The surface that this antibody Fv covers on its target, the bHLH96-like transcription factor from Cucurbita, is made of a helix, the strands beside it and their connecting loops. It presents lysines and arginines alongside leucines, valines and small polar side chains. Every structure and binding outcome described here is a computational estimate, and none has been measured.

Target sequence: MASTDRSNSSNPNNVIDIEVSMAECHARIKIRCRKFPKQLRKIVSGLHSLRLTVLQLNVSTAHQIALYSFTLKVEEDCALCSEEEISRGVYQLLCRIQEEAFSV

Starting design: VH: QVQLQQSGPELVKPGASVKMSCKASGYTFTSQAIGWVKQRTGQGLEWIGEIVLQDGDTYYNEKFKDKATLTADKSSNTAYMQLSSLTSEDSAVYFCARLDLSLAFAMAYWGQGTTVTVSS VL: DIELTQSPASLSASVGETVTITCRASGNIGIYIAWYQQKQGKSPQLLVYKASNLADGVPSRFSGSGSGTQYSLKINSLQPEDFGSYYCQHLYSDSDDTFGGGTKLEIK

In silico complex, binder last:
């Protein structure tokens, strides 16, 4: 199974599940996680910082769980070269965003 | 092709409220966000806040969070801003703009502005 | 909160000159800066996003640059239609005063 399903280290009850697929210079990312205020804006901004430009987004939310489906352009200067690297980079981004939300 | 059409000018009394609209066309309304900007005569631009239509969340500049209320009606492709407890400081042109996700929320498309005049 | 200090507040230049407008952030904003042009009586128009990317339809004589806390908008070979007001904006923070104070560019 290619997907990753693990708890956020600062809050073990907060599961983040990420699936990544790549084709040429594009990536599709599906994220299942707990929804926090301002989370989507912070995710989009973080993806751009990783040199993953958001082309399309679908959001579905139910019972405090968000499902984000991103279509991204992998920019030529993106340091993330594989599905595994993208998954890890996005996971670290989500952990940082959610740790900031819990720390306030 | 993308257009944001704002409602007409408003002449209102101090203490009243006003609600203005921003009707979007030429794109899928729920695919982007709508932001609002204030400009008093001869002054610069002030960011008021935004509504992210993908999840319905709103974000406000702290200066405006007790002044402005942002809403949207997805069935009519229209965003709204209500200003409450109006004073002369609220006399300004108010712009709506589309915040583009692919541009990291840069405001690529702007409405023509709604002029609000608060007079005693 | 991150503040933007835009300079100069006003600038006079002749057609054909090259001008540079600067925007300094009080904290690191990375690539999250945009530049807008506003002609009198009109809505603002996006010129540059993500620090250095030109928006669609913007002439190549415009360029944005900078990183960290220092950012510039450069206009090469100034044209009559370039006169107006210019604003920088940071976009990563939800802090107050997301726009710079503006620069009025006038014909000399």
């Amino acid at each position: 199974m290619a997907s990753t399903d693990r708890s956020n280290s600062s809050n073990p009850n907060n599961v983040i599940d990420i699936e990544v697929s790549m084709a040429e210079c594009h990536a599709r990312i599906k994220i299942r996680c707990r929804k926090f205020p301002k989370q989507l804006r912070k995710i989009v901004s973080g993806l751009h910082s990783l040199r993953l430009t958001v082309l399309q987004l679908n959001v579905s939310t139910a019972h405090q769980i968000a499902l984000y489906s991103f279509t991204l352009k992998v920019e030529e200067d993106c340091a993330l070269c594989s599905e595994e690297e993208i998954s890890r980079g996005v996971y670290q981004l989500l952990c940082r965003i959610q740790e900031e939300a819990f720390s306030v | 092709q993308v257009q944001l059409q704002q409602s007409g000018p408003e002449l209102v009394k101090p203490g009243a409220s006003v609600k203005m609209s921003c009707k979007a066309s030429g794109y899928t309304f729920t695919s982007q966000a709508i932001g609002w900007v204030k400009q008093r005569t001869g002054q610069g631009l002030e960011w008021i806040g935004e509504i992210v239509l993908q999840d319905g969340d709103t974000y406000y500049n702290e200066k405006f969070k007790d002044k402005a209320t942002l809403t949207a009606d997805k069935s009519s492709n229209t965003a709204y801003m209500q200003l409450s407890s109006l004073t002369s400081e609220d006399s300004a042109v108010y712009f709506c703009a589309r915040l583009d996700l692919s541009l990291a929320f840069a405001m690529a498309y702007w409405g023509q502005g709604t002029t609000v005049t608060v007079s005693s | 909160d991150i503040e933007l200090t835009q300079s100069p507040a006003s600038l006079s230049a002749s057609v054909g000159e090259t001008v540079t407008i600067t925007c300094r952030a009080s904290g690191n904003i990375g690539i999250y800066i945009a530049w807008y042009q506003q002609k009198q009586g009109k809505s603002p128009q996006l010129l540059v996003y993500k620090a250095s990317n030109l928006a669609d339809g913007v002439p190549s004589r415009f360029s944005g640059s900078g990183s960290g806390t220092q950012y510039s908008l450069k206009i090469n070979s100034l044209q009559p239609e370039d006169f107006g007001s210019y604003y920088c904006q940071h976009l990563y923070s939800d802090s107050d005063d997301t726009f710079g104070g503006g620069t009025k560019l006038e014909i000399k």

HC and LC denote the binder's heavy and light chains, each numbered sequentially rather than by an antibody scheme. Residues without either prefix belong to the target.

## Mutant 1: HC Asp57→Thr

Owing to HC Asp57→Thr, the complex is predicted to weaken sharply relative to the starting design. The aspartate, in CDR-H2, forms a salt bridge with Lys35 on a target loop. Threonine is neutral and cannot replace that pairing, a likely reason why the mutant finds no reliable placement on the target. The starting design stays.

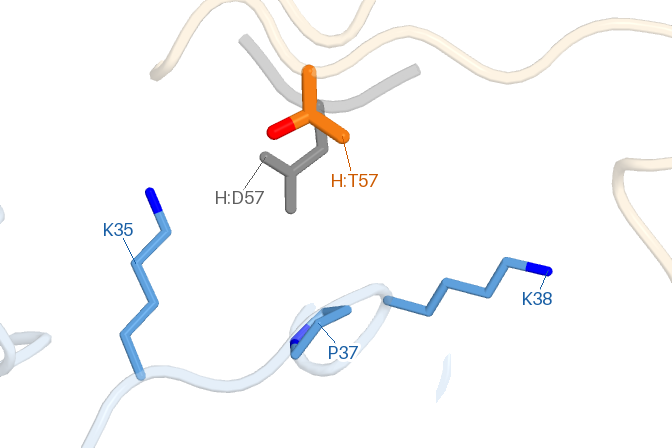
HC Asp57→Thr is shown near the target's Lys35, Pro37 and Lys38, with the old side chain in gray, the new one in orange and target residues in blue. These views use one predicted model apiece and draw its polar contacts as dashes; the text counts only contacts that most of the models share.

## Mutant 2: HC Tyr59→Asp

Next comes HC Tyr59→Asp, which hurts predicted binding. The CDR-H2 tyrosine lies against the target's Lys38 and Arg41, whereas the mutant's binding geometry is uncertain. An acid might seem a natural partner for two basic residues, but their long side chains also offer hydrocarbon surface, which a ring probably covers better than a short carboxylate. Tyrosine is retained.

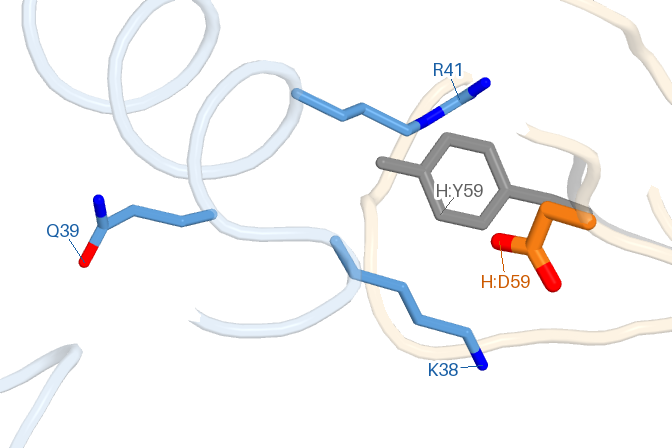
HC Tyr59→Asp is overlaid on the earlier design's pose, beside the target's Lys38, Gln39 and Arg41.

## Mutant 3: HC Ala104→Leu

With HC Ala104→Leu included, the binder is expected to track the starting design closely. This CDR-H3 alanine touches His48 on the target helix, and leucine reaches Ser45 as well. Elsewhere, HC Asp57 exchanges its salt bridge to Lys35 for a hydrogen bond to the Lys38 backbone, and LC Asp94 loses contact with Lys38. The site seems to have room for a larger side chain without rewarding it, and alanine remains.

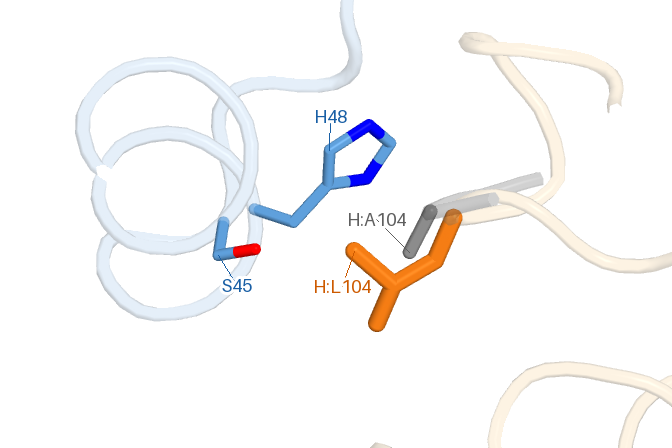
HC Ala104→Leu is shown with the target's Ser45 and His48.

## Mutant 4: HC Phe105→Leu

On making the edit HC Phe105→Leu, the modelled complex becomes much weaker. The CDR-H3 phenylalanine rests on Arg41 and Val44 of the target helix, and with leucine no dependable pose emerges. Hydrophobicity alone appears insufficient, perhaps because a flat aromatic face suits both the arginine and the valine in a way that a branched chain cannot. The edit is dropped.

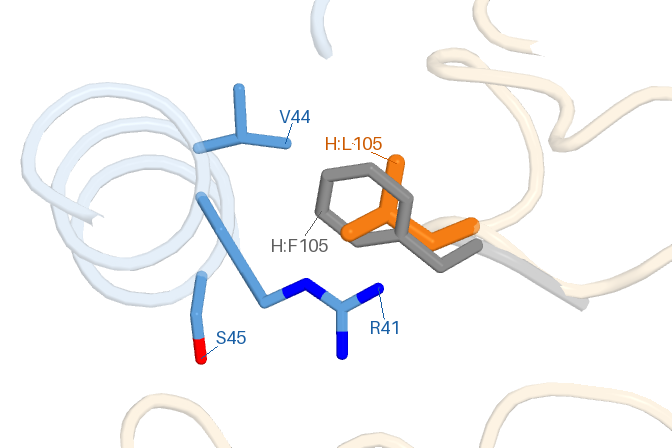
HC Phe105→Leu is shown with the target's Arg41, Val44 and Ser45.

## Mutant 5: HC Glu50→Lys

Consider HC Glu50→Lys, which badly hurts predicted binding. The glutamate in CDR-H2 lies against the target's Arg41 and forms a salt bridge with it. Reversing the charge would replace attraction with repulsion, which plausibly explains why the mutant cannot be positioned with confidence. The starting design is still the best design so far.

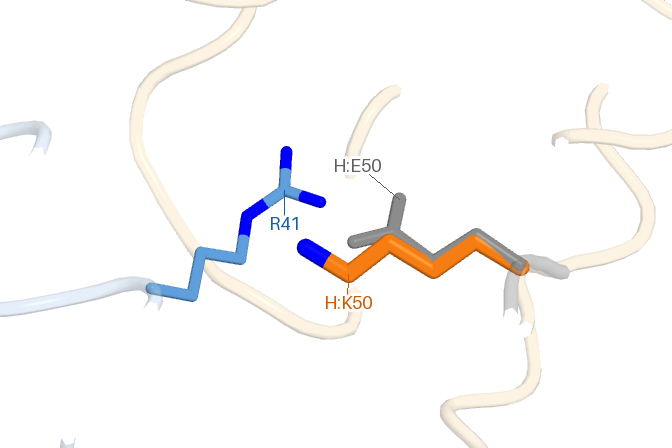
HC Glu50→Lys is overlaid on the earlier design's pose, next to the target's Arg41.

## Mutant 6: HC Phe105→Thr/LC Leu91→Asp

With HC Phe105→Thr/LC Leu91→Asp, the binder is predicted to fall far short of the starting design. The first edit removes the ring from the target's Arg41 and Val44. The second places a charge at a CDR-L3 residue that hydrogen-bonds to Arg41 through its backbone. No trustworthy pose results. Loss of the ring could be enough, given mutant 4, but the two effects cannot be separated, and neither edit is kept.

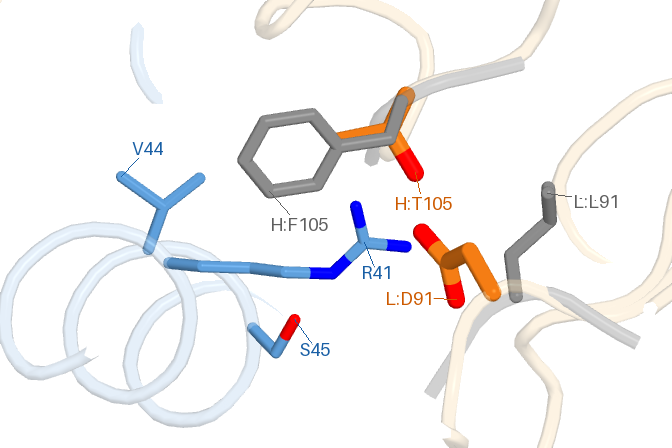
HC Phe105→Thr/LC Leu91→Asp is overlaid on the earlier design's pose, with the target's Arg41, Val44 and Ser45.

## Mutant 7: HC Leu101→Tyr/LC Tyr92→Gly

Owing to HC Leu101→Tyr/LC Tyr92→Gly, the complex is predicted to strengthen. HC Leu101, in CDR-H3, contacts the target's Val44, Val54 and Leu57, a hydrophobic patch spanning helix and strand. Tyrosine keeps Val44, Leu57 and the hydrogen bond from its own backbone to His48, but loses Val54. In CDR-L3, LC Tyr92 has no consistent partner, whereas the glycine backbone hydrogen-bonds to Arg41.

CDR-H2 also engages more fully: HC Val52 meets Leu40, HC Gln54 bonds to the Val59 backbone, and HC Asp55 pairs with Lys35. LC Asp94, meanwhile, lets go of Lys38. The ring or the more flexible glycine may help the loops settle, though neither can be credited alone. Both edits are carried forward.

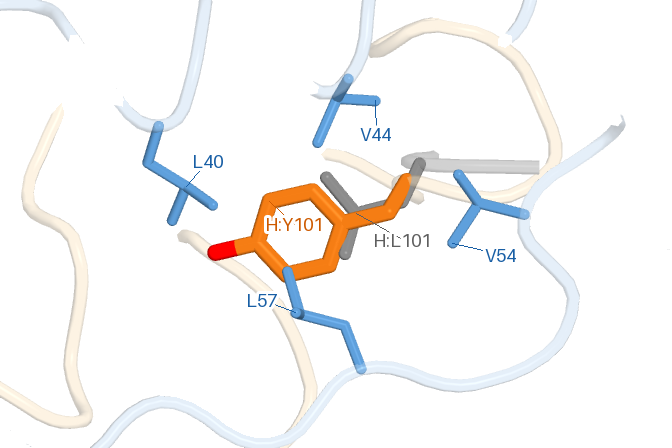
HC Leu101→Tyr is shown with the target's Leu40, Val44, Val54 and Leu57.

## Mutant 8: HC Glu50→Lys

HC Glu50→Lys now returns on the updated design, and it severely hurts predicted binding. The glutamate's salt bridge to the target's Arg41 is again removed, and again the pose is unresolved. The same result in two backgrounds suggests that a positive charge is poorly tolerated here. Mutant 7 remains the best design so far.

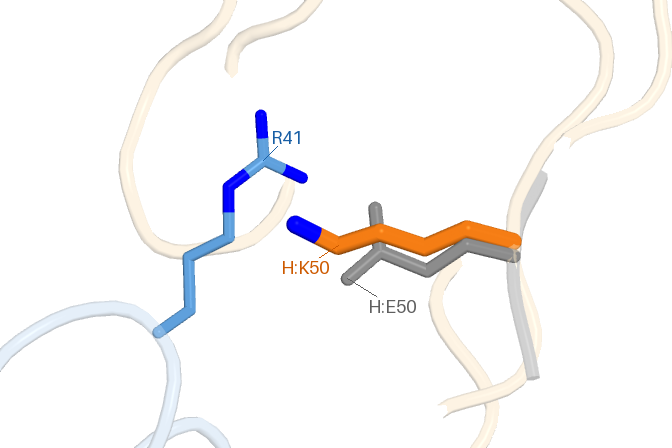
HC Glu50→Lys is overlaid on the earlier design's pose, with the target's Arg41 drawn.

## Mutant 9: HC Gln54→Phe/HC Tyr101→Phe

With HC Gln54→Phe/HC Tyr101→Phe included, predicted binding stays close to that of the best design so far. HC Phe54 gives up glutamine's hydrogen bond to the target's Val59 backbone and spreads over Leu40, Leu57, Asn58 and Val59. HC Phe101 reproduces the tyrosine's contacts, hinting that the hydroxyl is dispensable. HC Tyr59 gains a bond to the Lys38 backbone, while HC Val52 leaves Leu40. Gains and losses may cancel, and the pair is not adopted.

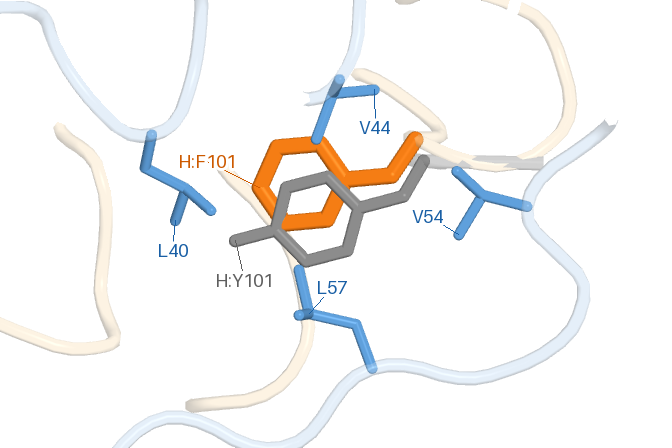
HC Tyr101→Phe is shown with the target's Leu40, Val44, Val54 and Leu57.

## Mutant 10: LC Tyr32→Leu

Owing to LC Tyr32→Leu, the modelled complex strengthens greatly. The CDR-L1 tyrosine leans on the target's Ser45 and hydrogen-bonds to its backbone and to Ser49. Leucine keeps only the packing against Ser45. LC Ile31 now reaches Arg51 and the LC Leu91 backbone bonds to Arg41, while salt bridges from LC Asp94 to Lys42 and from LC Asp97 to Arg41 disappear.

The contacts alone do not explain so large a gain. One possibility is that a smaller nonpolar side chain lets the light chain sit more comfortably against the helix. This mutant becomes the best design so far.

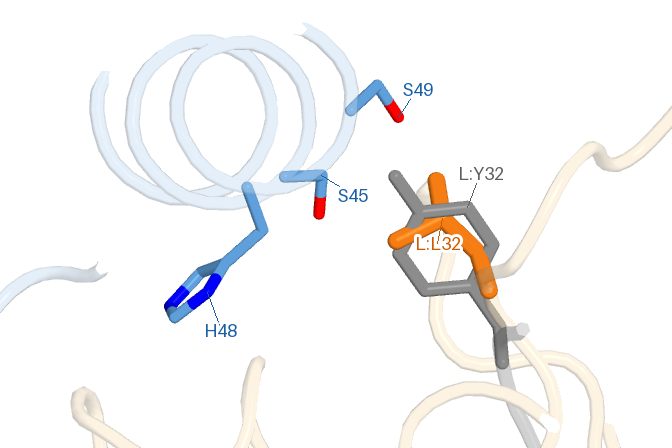
LC Tyr32→Leu is shown with the target's Ser45, His48 and Ser49.

## Mutant 11: HC Gln54→Leu

Take HC Gln54→Leu, which leaves predicted binding essentially unchanged. In this background, glutamine touches the target's Asn58 and hydrogen-bonds to the backbone of Leu57 and Val59. Leucine makes nonpolar contact with the latter two instead, while HC Val52 loses Leu40 and HC Asp55 loses Val59. This strand appears to accept either polar or hydrophobic recognition. Glutamine stays.

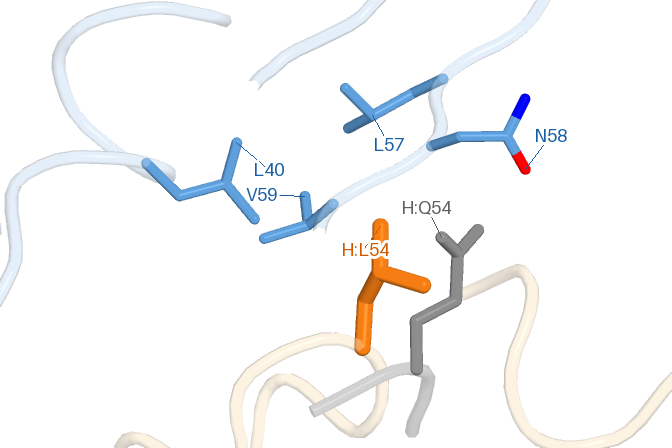
HC Gln54→Leu is shown with the target's Leu40, Leu57, Asn58 and Val59.

## Mutant 12: LC Asp96→Gln

With LC Asp96→Gln in place, the binder is expected to match the best design so far. The CDR-L3 aspartate forms a salt bridge with the target's Lys38, and glutamine makes no lasting contact. That ion pair seems to contribute little, as is common when water competes for both charges. The aspartate is left in place.

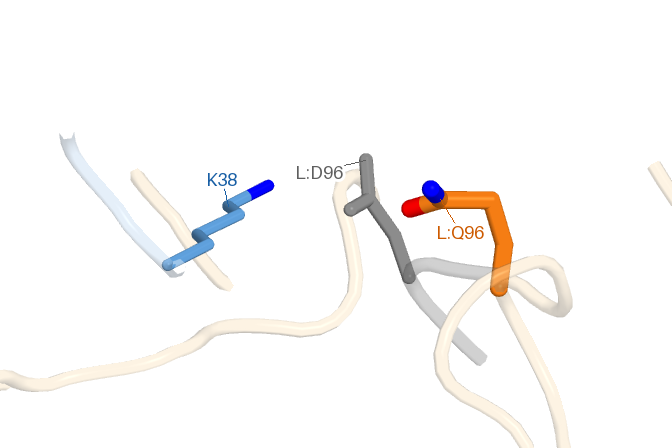
LC Asp96→Gln is shown with the target's Lys38.

## Mutant 13: HC Tyr101→Arg

Owing to HC Tyr101→Arg, the complex is predicted to weaken markedly. Arginine preserves the backbone hydrogen bond to the target's His48 and the contact with Leu57. However, HC Val52 separates from Leu40 and HC Gln54 from Asn58 and Val59, although HC Tyr59 gains a bond to the Lys38 backbone. A positive charge is probably costly on a hydrophobic patch that accommodates leucine, tyrosine and phenylalanine. Tyrosine is kept.

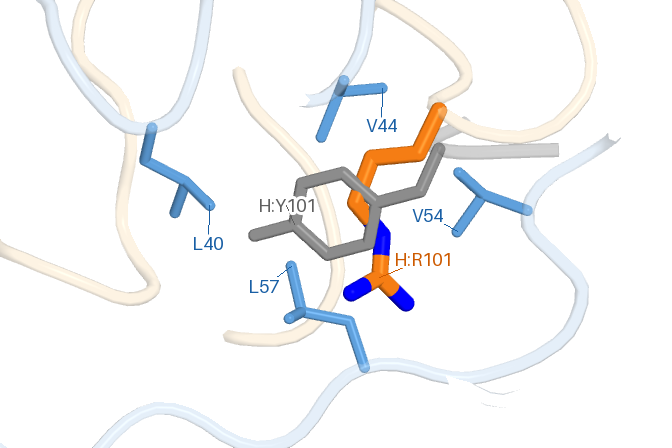
HC Tyr101→Arg is shown with the target's Leu40, Val44, Val54 and Leu57.

## Mutant 14: HC Ala104→His/LC Leu32→Asn

Now consider HC Ala104→His/LC Leu32→Asn, which hurts predicted binding. Histidine retains contact with the target's His48 and adds packing and a hydrogen bond at Ser45, while asparagine loses leucine's hold on that serine. HC Tyr101 picks up Val54.

The accompanying light-chain changes of mutant 10 also reverse: LC Ile31 leaves Arg51, LC Leu91 releases Arg41, and the LC Asp94 and LC Asp97 salt bridges return. This points toward the loss of leucine as a cause, although the histidine may share responsibility. Neither edit is carried forward.

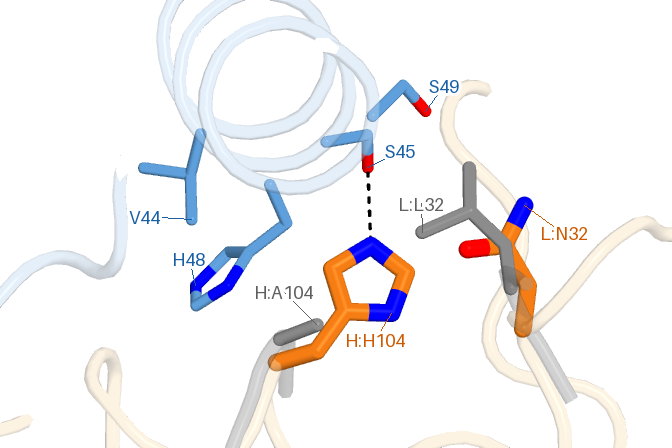
HC Ala104→His/LC Leu32→Asn is shown with the target's Val44, Ser45, His48 and Ser49.

## Mutant 15: HC Phe105→Tyr

With HC Phe105→Tyr included, the binder is predicted to outbind the best design so far. Tyrosine covers the target's Arg41 and Val44 just as phenylalanine does, and the nearby HC Tyr101 regains contact with Val44. The added hydroxyl shows no hydrogen bond to the target, so the benefit may come from a subtle adjustment of CDR-H3 that preserves the aromatic face. The edit is kept.

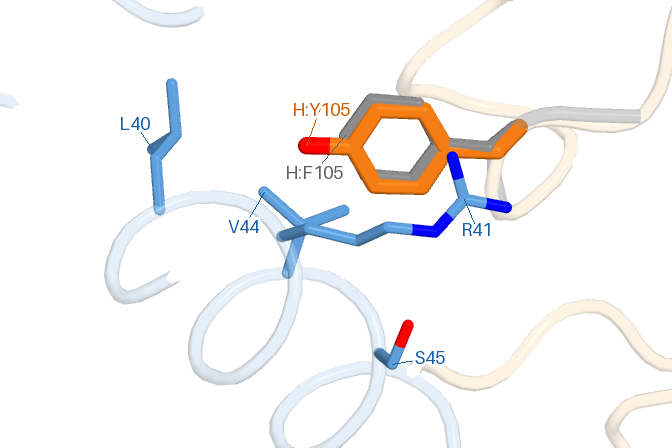
HC Phe105→Tyr is shown with the target's Leu40, Arg41, Val44 and Ser45.

## What the target asks of a binder

Mutant 15 is the best design overall, carrying HC Leu101→Tyr/HC Phe105→Tyr/LC Tyr32→Leu/LC Tyr92→Gly. Its interface is modelled with confidence, and its predicted binding is far better than that of the starting design.

Final design: VH: QVQLQQSGPELVKPGASVKMSCKASGYTFTSQAIGWVKQRTGQGLEWIGEIVLQDGDTYYNEKFKDKATLTADKSSNTAYMQLSSLTSEDSAVYFCARLDYSLAYAMAYWGQGTTVTVSS VL: DIELTQSPASLSASVGETVTITCRASGNIGILIAWYQQKQGKSPQLLVYKASNLADGVPSRFSGSGSGTQYSLKINSLQPEDFGSYYCQHLGSDSDDTFGGGTKLEIK

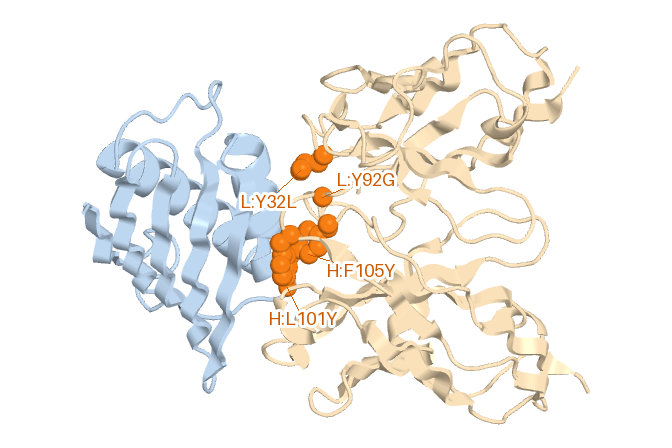
The final complex is shown with the target in pale blue, the binder in pale orange and side chains that differ from the start as orange spheres.

The predictions favor an interface organized around the target's Arg41, with an acid at HC 50 and aromatic rings at HC 59 and HC 105, preferably tyrosine at the latter. They also favor aspartate at HC 57, facing Lys35, and a large uncharged side chain at HC 101, over Val44 and Leu57. Tyrosine there is supported together with glycine at LC 92. Against Ser45, leucine at LC 32 is preferred to a hydrogen-bonding tyrosine. HC 54, HC 104 and LC 96 appear more permissive.

The changes to avoid, by these predictions, are a positive charge at HC 50 or HC 101, loss of the acid at HC 57, and loss of the ring at HC 59 or HC 105. Basic as this surface is, the models favor charge in particular places, with well-fitted aromatic and aliphatic side chains between them.